# Editing a nanobody against a Comamonas WxcM-like protein

The surface this nanobody covers on its target, a WxcM-like domain-containing protein from Comamonas, combines strands and loops. The strands carry mostly hydrophobic side chains, while the loops mix prolines and other nonpolar residues with polar and charged ones.

Target sequence: MDPLLLSCGAIVYPSKVIPHAKGNILHGLKRSSPGYIDFGEAYFSMVSCGEVKGWKKHLRMSMNLLVPIGSICFHLEAEDGSSAEKVVLGENHYQRLFVPPGVWMAFEGVGQSTNLLLNIASIEHDPTESVTREFSR

Starting nanobody: QVQLQESGGGLVQAGGSLRLSCAASGSSISTYWVGWYRQAPGKQRELVAVIFRDEPVYADSVKGRFTISRDNAKNTVYLQMDSLRPEDTAVYYCNARDLVSGPRSYWGQGTQVTVSS

Predicted complex (target, then binder):
Amino acid sequence: MDPLLLSCGAIVYPSKVIPHAKGNILHGLKRSSPGYIDFGEAYFSMVSCGEVKGWKKHLRMSMNLLVPIGSICFHLEAEDGSSAEKVVLGENHYQRLFVPPGVWMAFEGVGQSTNLLLNIASIEHDPTESVTREFSR
Amino acid sequence: QVQLQESGGGLVQAGGSLRLSCAASGSSISTYWVGWYRQAPGKQRELVAVIFRDEPVYADSVKGRFTISRDNAKNTVYLQMDSLRPEDTAVYYCNARDLVSGPRSYWGQGTQVTVSS
Repeated sequence: MDPLLLSCGAIVYPSKVIPHAKGNILHGLKRSSPGYIDFGEAYFSMVSCGEVKGWKKHLRMSMNLLVPIGSICFHLEAEDGSSAEKVVLGENHYQRLFVPPGVWMAFEGVGQSTNLLLNIASIEHDPTESVTREFSR
Repeated sequence: QVQLQESGGGLVQAGGSLRLSCAASGSSISTYWVGWYRQAPGKQRELVAVIFRDEPVYADSVKGRFTISRDNAKNTVYLQMDSLRPEDTAVYYCNARDLVSGPRSYWGQGTQVTVSS
């Protein structure tokens, strides 16, 4: 599957699942992976069904996002407002979402049970490089 | 500090080809994220192709018809546009960003592409 470029500048990359009788292996991110910038930190975030976290825009952080459990809808807006897009990632549609700096992002729980993302960020958390705004449907 | 200048636009019949150039001066853009955007009259600006560390990615609307490439010796990024359609008519802009060292983004002034039927 080819990577998909979104109008906001985010990219959806294929991500590998290795089937195994004792439990599948879901690949994350390699230093050699497309969309790798640098490593600052990695963290998990959860969002309950119907709940939304965001909006947030990072001025320096690039993000590589994976949803190994459940299903999460990512709301993405170009910095200049020229596009608004949605991407659903989840355990049954295992892909990696690259979000460059400047893109507004919010994420919404779609799965009825646990919805878990992993963010592999290019910098450590720094509140001085991000801005937030309220999400409205 | 980087300055970008697009060139290569013009009038072409449907099915034809054009090659756009985005020439950079001031500093090297060899490690930069470089994207081609387009904007047709009355439409929102659309990102159609990017290249970063020699990895090209395309929007679905141009995949298979457009090819982005980089010549680091000339500090230039190209957009080869083949099988052109009237809906490709737009002003094309290049944008370069240093995602590693800083958040600065540089834009060119644009070049007009007109595809006649």

All structures and effects on binding here are inferred from computational predictions, not measured. Numbering runs sequentially along each chain and follows no antibody scheme. Residues belong to the nanobody unless marked as the target's. Each candidate is made from, and compared with, the best design so far, called the parent.

## Candidate 1: F to I at position 52

F52, in the binding loop CDR2, rests against target I37. Could this edit weaken the interaction?

Result: Unlikely; it is predicted to strengthen it, and this candidate becomes the parent. I52 packs against target F98 instead, suggesting that a smaller, branched side chain fits this hydrophobic patch better.

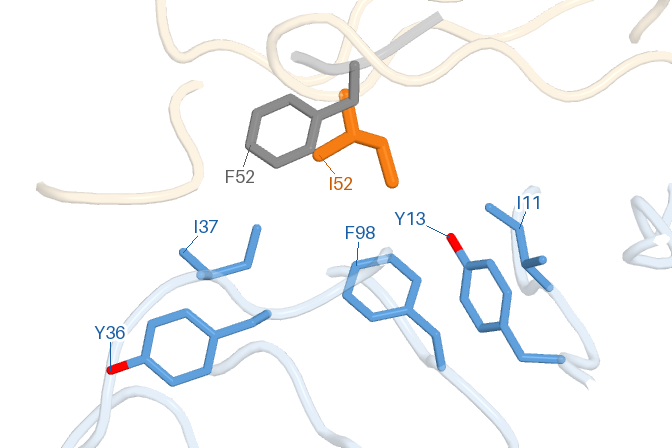
F to I at position 52 near target I11, Y13, Y36, I37 and F98, with the old side chain gray, the new one orange and target residues blue. In every panel, a dashed line is a polar contact in that particular model; the text counts only contacts that most of the models share.

## Candidate 2: V to I at position 100, P to G at position 103

In CDR3, V100 has no steady target contact, and P103 leans on target L59. Is predicted binding increased, decreased or unchanged?

Result: Increased, and both edits carry forward. I100 grazes target I37 and R60, while G103 forms a backbone-to-backbone hydrogen bond with target L59. Glycine's flexibility may let the loop settle closer, though either edit could be responsible.

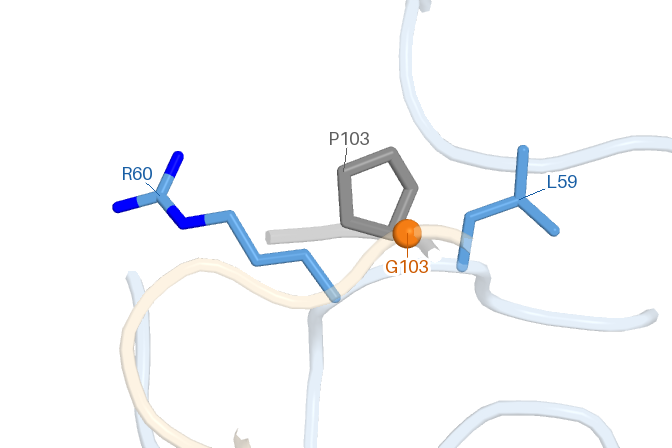
P to G at position 103, with target L59 and R60.

## Candidate 3: W to M at position 33, G to T at position 102

W33 in CDR1 only brushes target G9 and P100, as G102 in CDR3 does target L59 and R60. Is this candidate predicted to improve on the parent?

Result: Yes, an improvement, and it becomes the parent. M33 nestles against target F98 and P100, T102 stays in light contact, and G103 loses its hydrogen bond. Flexible methionine plausibly fits these rings better, but its contribution is not isolated.

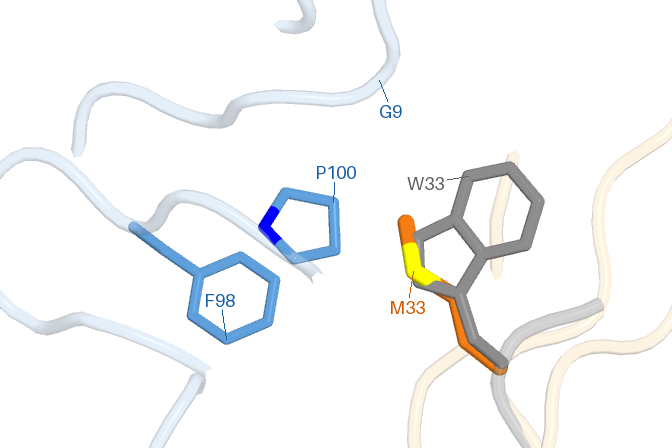
W to M at position 33, with target G9, F98 and P100.

## Candidate 4: R to K at position 53, L to F at position 99

R53 in CDR2 hydrogen-bonds to the backbone of target Y36, and L99 in CDR3 packs against target I37 and P101. Are these edits likely to reinforce the interaction?

Result: No, they are predicted to undermine it, so the parent stays. K53 loses the hydrogen bond. F99 keeps leucine's partners, but M33 leaves target F98 and R97 loses its bond to the backbone of target P101. Lysine's shorter reach or the ring's bulk could be responsible.

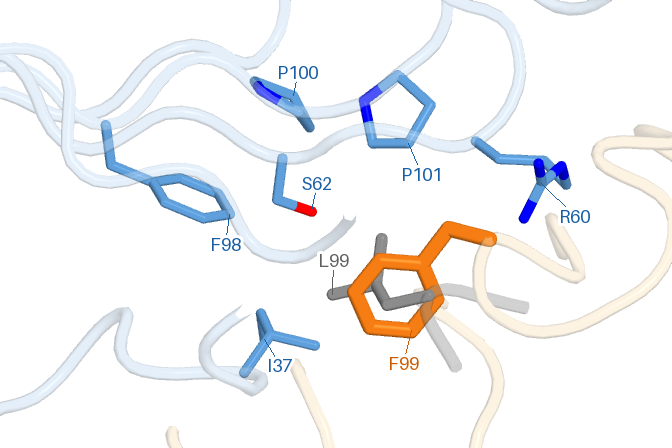
L to F at position 99, with target I37, F98, P100 and P101.

## Candidate 5: V to I at position 50, G to L at position 103

V50 in CDR2 sits against target L5, while G103 skims target L59, R60 and P101. Could these edits weaken the interaction?

Result: Yes, predicted binding is far weaker, and neither is kept. I50 adds target I11 and L103 presses on target L59 and R60, but the same M33 and R97 contacts disappear. Added bulk may displace CDR3, costing more than the new packing gains.

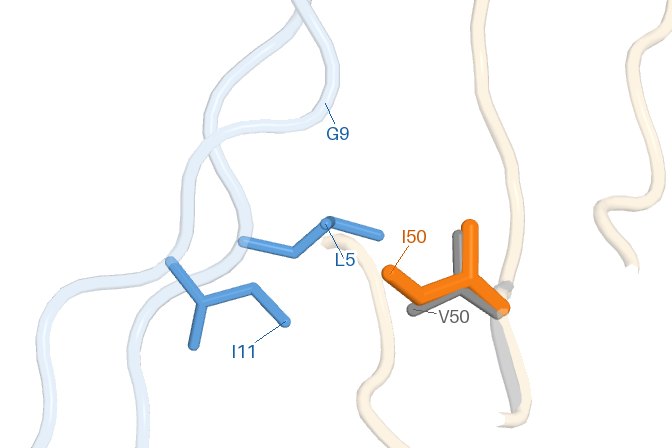
V to I at position 50, with target L5, G9 and I11.

## Candidate 6: E to W at position 55

E55 in CDR2 lies against target P34. Does tryptophan leave predicted binding increased, decreased or unchanged?

Result: Essentially unchanged, so the parent stays. W55 spreads across target S33, P34 and G35, but covering these small loop residues apparently adds little.

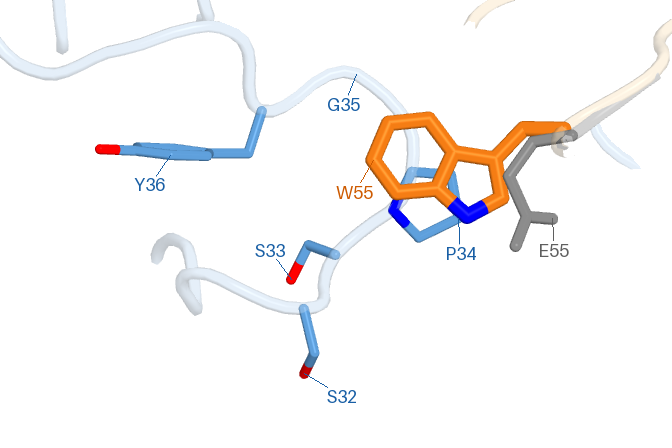
E to W at position 55, with target S32 through Y36.

## Candidate 7: V to E at position 57, L to F at position 99

V57 in CDR2 meets target P3, L5 and I11, and L99 meets target I37 and P101. Is this candidate predicted to be an improvement?

Result: No, a large step backward, and it is dropped. E57 loses target L5, while F99 keeps leucine's partners. M33 and E55 lose their packing with target F98 and P34, respectively. A charge on a hydrophobic patch is probably costly, though the ring may contribute.

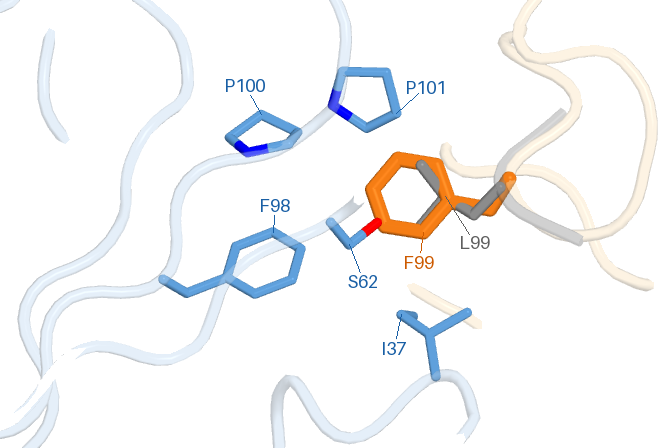
L to F at position 99, with target I37, S62, F98, P100 and P101.

## Candidate 8: M to W at position 33, R to P at position 53

M33 contacts target F98 and P100, and R53 bonds to the backbone of target Y36. Is this pair likely to reinforce the interaction?

Result: No, it is expected to undermine it, and the parent remains. W33 makes only glancing contacts, and P53 has no steady one. Looser packing, the missing hydrogen bond or both could explain the decline.

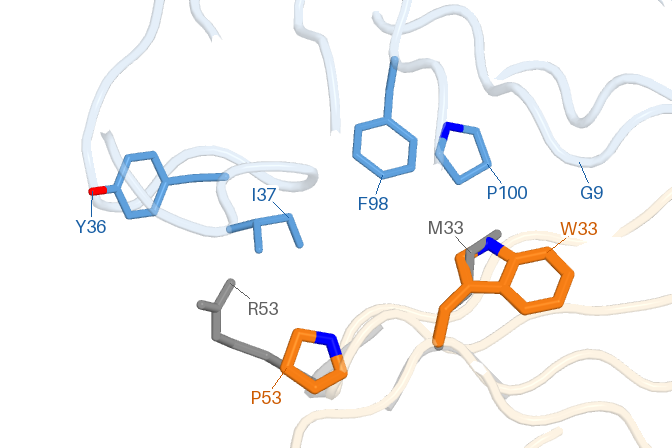
M to W at position 33 and R to P at position 53, with target G9, Y36, I37, F98 and P100.

## Candidate 9: M to Y at position 33, S to E at position 101

M33 rests on target F98 and P100, while S101 in CDR3 hydrogen-bonds through its backbone to target R60. Could these edits weaken the interaction?

Result: Unlikely; predicted binding stays similar, and neither is adopted. Y33 keeps methionine's partners and adds packing and a hydrogen bond to the backbone of target G9. E101 retains the bond to target R60. Tyrosine seems a workable substitute, at least in this pairing.

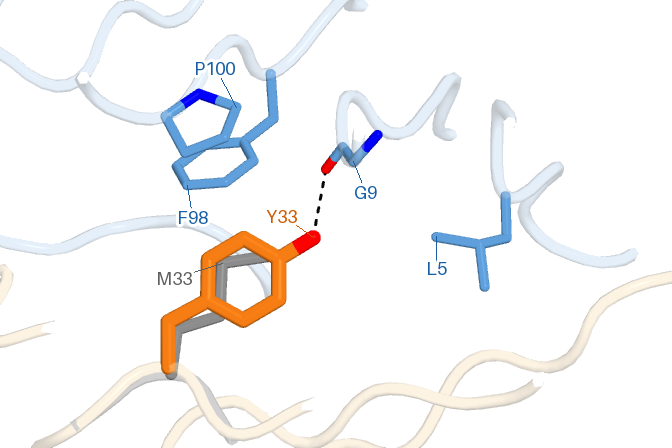
M to Y at position 33, with target L5, G9, F98 and P100.

## Candidate 10: L to F at position 99

L99 sits against target I37 and P101. With this edit alone, is predicted binding increased, decreased or unchanged?

Result: Decreased, so leucine stays. F99 touches the same residues, but M33 again loses target F98, suggesting that the ring crowds this patch. This edit could account for candidate 4, while the steeper fall of candidate 7 points to an added cost from E57.

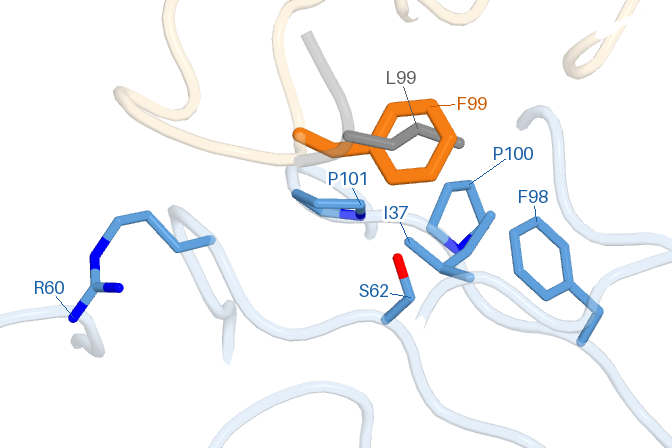
L to F at position 99, with target I37, R60, S62, F98, P100 and P101.

## Candidate 11: V to I at position 50, I to M at position 100

V50 packs against target L5, and I100 just reaches target I37. Is this candidate predicted to beat the parent?

Result: No, they are roughly equal, and the parent stays. I50 adds target G9 and M100 settles onto target I37, perhaps offsetting M33's loss of target F98. Since I50 is tolerated here, L103 becomes the likelier cause of candidate 5's decline.

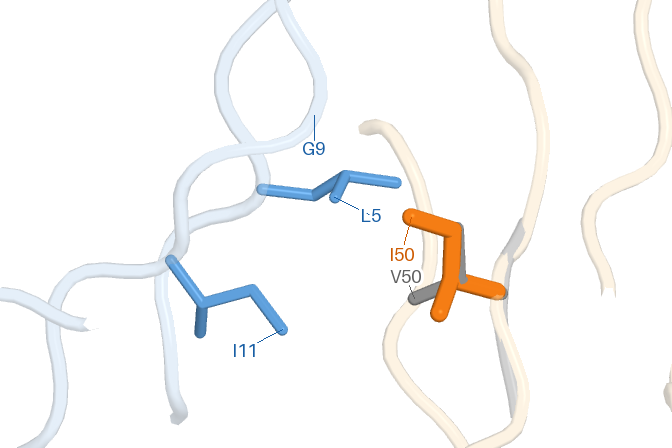
V to I at position 50, with target L5, G9 and I11.

## Candidate 12: R to M at position 97

R97 in CDR3 forms a salt bridge with target E79, and it both packs against target P101 and hydrogen-bonds to its backbone. Is methionine likely to reinforce the interaction?

Result: No, predicted binding is left about as it is, and arginine stays. M97 keeps only the packing. The polar bonds may therefore bring little net benefit, as often happens where water competes for them.

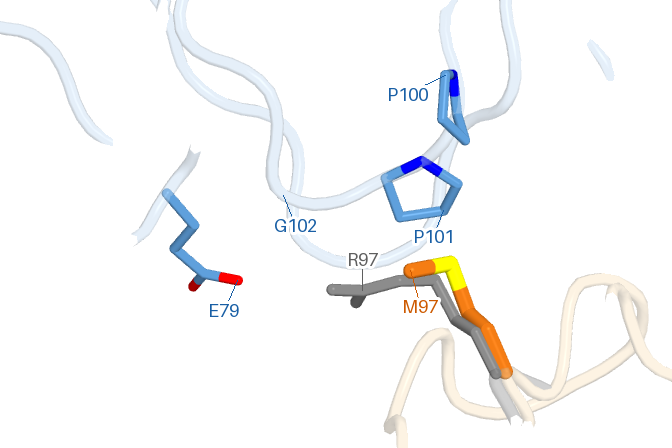
R to M at position 97, with target E79, P100, P101 and G102.

## Candidate 13: Y to D at position 58, I to P at position 100

Y58 in CDR2 lightly touches target L5, as I100 does target I37. Could these edits weaken the interaction?

Result: Unlikely; modelled binding stays similar, and the parent is retained. D58 and P100 make the same faint contacts, so both nanobody positions appear peripheral.

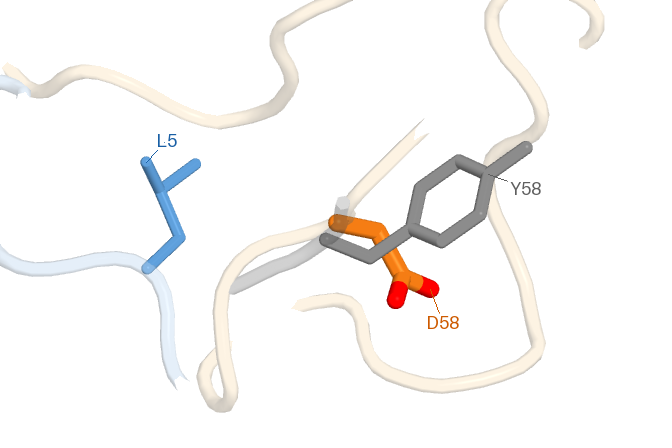
Y to D at position 58, with target L5.

## Candidate 14: R to I at position 53, L to Y at position 99

R53 bonds to the backbone of target Y36, and L99 lies on target I37 and P101. Is predicted binding increased, decreased or unchanged?

Result: Greatly decreased, and both edits are dropped. I53 trades the hydrogen bond for packing against target I37, and Y99 keeps leucine's partners. Framework K63 gains a bond to the backbone of target P3, but V57 loses that residue and M33 loses target F98. The missing R53 bond may compound crowding by the ring.

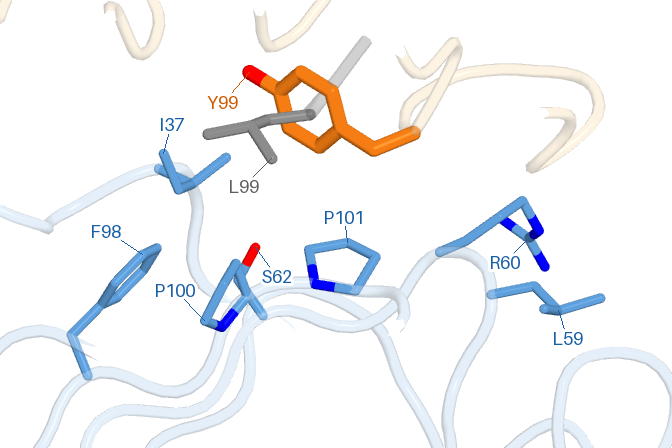
L to Y at position 99, with target I37, F98, P100 and P101.

## Candidate 15: S to D at position 101

The backbone of S101 hydrogen-bonds to target R60. Is aspartate predicted to be an improvement?

Result: No, it is roughly equal, so serine stays. The bond persists, as it does with glutamate, probably because a backbone contact depends little on the side chain.

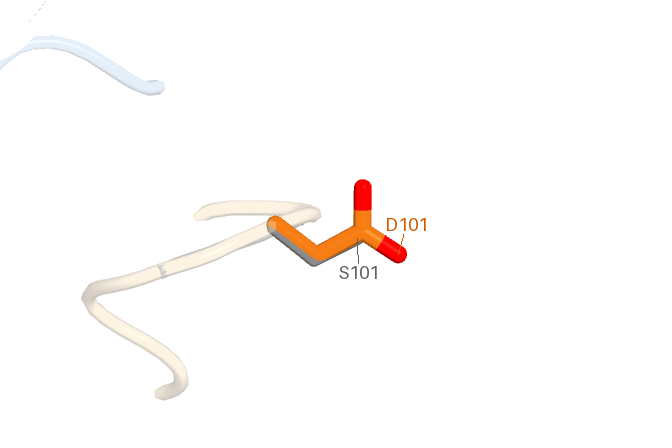
S to D at position 101, with no target residue close enough to draw.

## Candidate 16: R to Y at position 97, G to S at position 103

R97 engages target E79 and P101, while G103 brushes target L59, R60 and P101. Are these edits likely to reinforce the interaction?

Result: No, they are predicted to undermine it severely, and neither is kept. Y97 retains only packing against target P101, and M33 loses target F98. S103 bonds to the backbone of target L59 and leans on target R60. Since methionine at 97 sheds the same polar bonds harmlessly, poor fit at either position is a likelier cause.

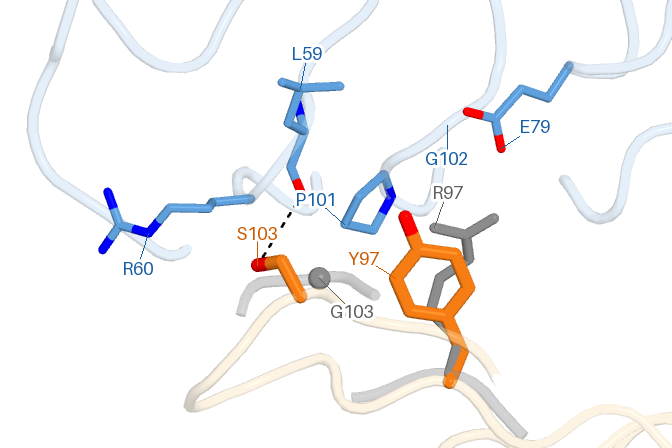
R to Y at position 97 and G to S at position 103, with target L59, R60, E79, P101 and G102.

## Candidate 17: V to L at position 57, S to D at position 101

V57 covers target P3, L5 and I11, and the S101 backbone bonds to target R60. Could this pair weaken the interaction?

Result: Unlikely; binding is expected to stay similar, and the parent remains. Both positions keep their contacts. E55 shifts from target P34 to hydrogen-bond and pack with target Y13. M33 loses target F98, so that loss alone need not signal a decline. Unlike glutamate, leucine presumably preserves the hydrophobic match at 57.

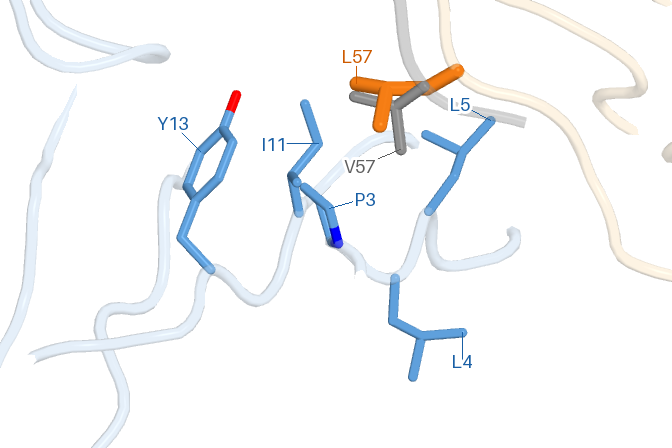
V to L at position 57, with target P3, L4, L5, I11 and Y13.

## Candidate 18: E to W at position 55, R to Y at position 97

E55 rests on target P34, and R97 engages target E79 and P101. Is predicted binding increased, decreased or unchanged?

Result: Sharply decreased, so the parent stays. W55 again covers target S33 through G35. Y97 keeps the packing and hydrogen bond with target P101 but lacks the salt bridge, and M33 loses target F98. Because W55 alone is neutral, tyrosine is the likely cause, perhaps because its rigid ring cannot fit where arginine and methionine bend.

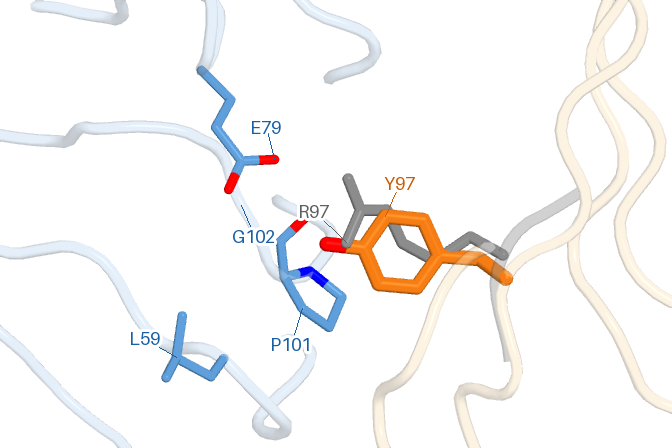
R to Y at position 97, with target L59, E79, P101 and G102.

## The final design

The best design is candidate 3, predicted to bind far better than the start. It carries W to M at position 33, F to I at position 52, V to I at position 100, G to T at position 102 and P to G at position 103.

Final nanobody: QVQLQESGGGLVQAGGSLRLSCAASGSSISTYMVGWYRQAPGKQRELVAVIIRDEPVYADSVKGRFTISRDNAKNTVYLQMDSLRPEDTAVYYCNARDLISTGRSYWGQGTQVTVSS

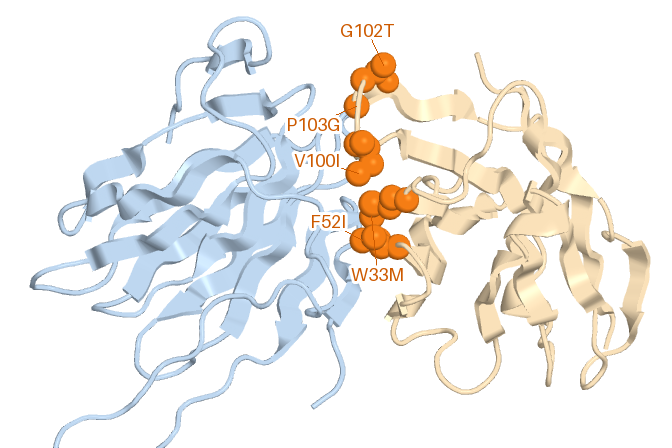
The whole final complex, with the target pale blue, the nanobody pale orange and side chains that differ from the start as orange spheres.

## What this target wants from a binder

The predictions favor moderately sized hydrophobic side chains on two patches. M33, I52 and L99 cover target I37, F98, P100 and P101, with tyrosine apparently tolerated at 33. Framework L47, together with V50 and V57, covers the patch around target L5, where isoleucine at 50 or leucine at 57 also seems acceptable.

Around these patches, they favor arginine at 53 to reach the backbone of target Y36, a long flexible side chain at 97 against target P101, and glycine at 103, although the evidence at 53 and 103 comes only from paired edits. Positions 55, 58, 100 and 101 appear permissive.

The predictions argue against aromatic rings at 99, tyrosine at 97, a negative charge at 57 and, probably, bulk at 103. On this surface, fit appears to matter more than added contacts.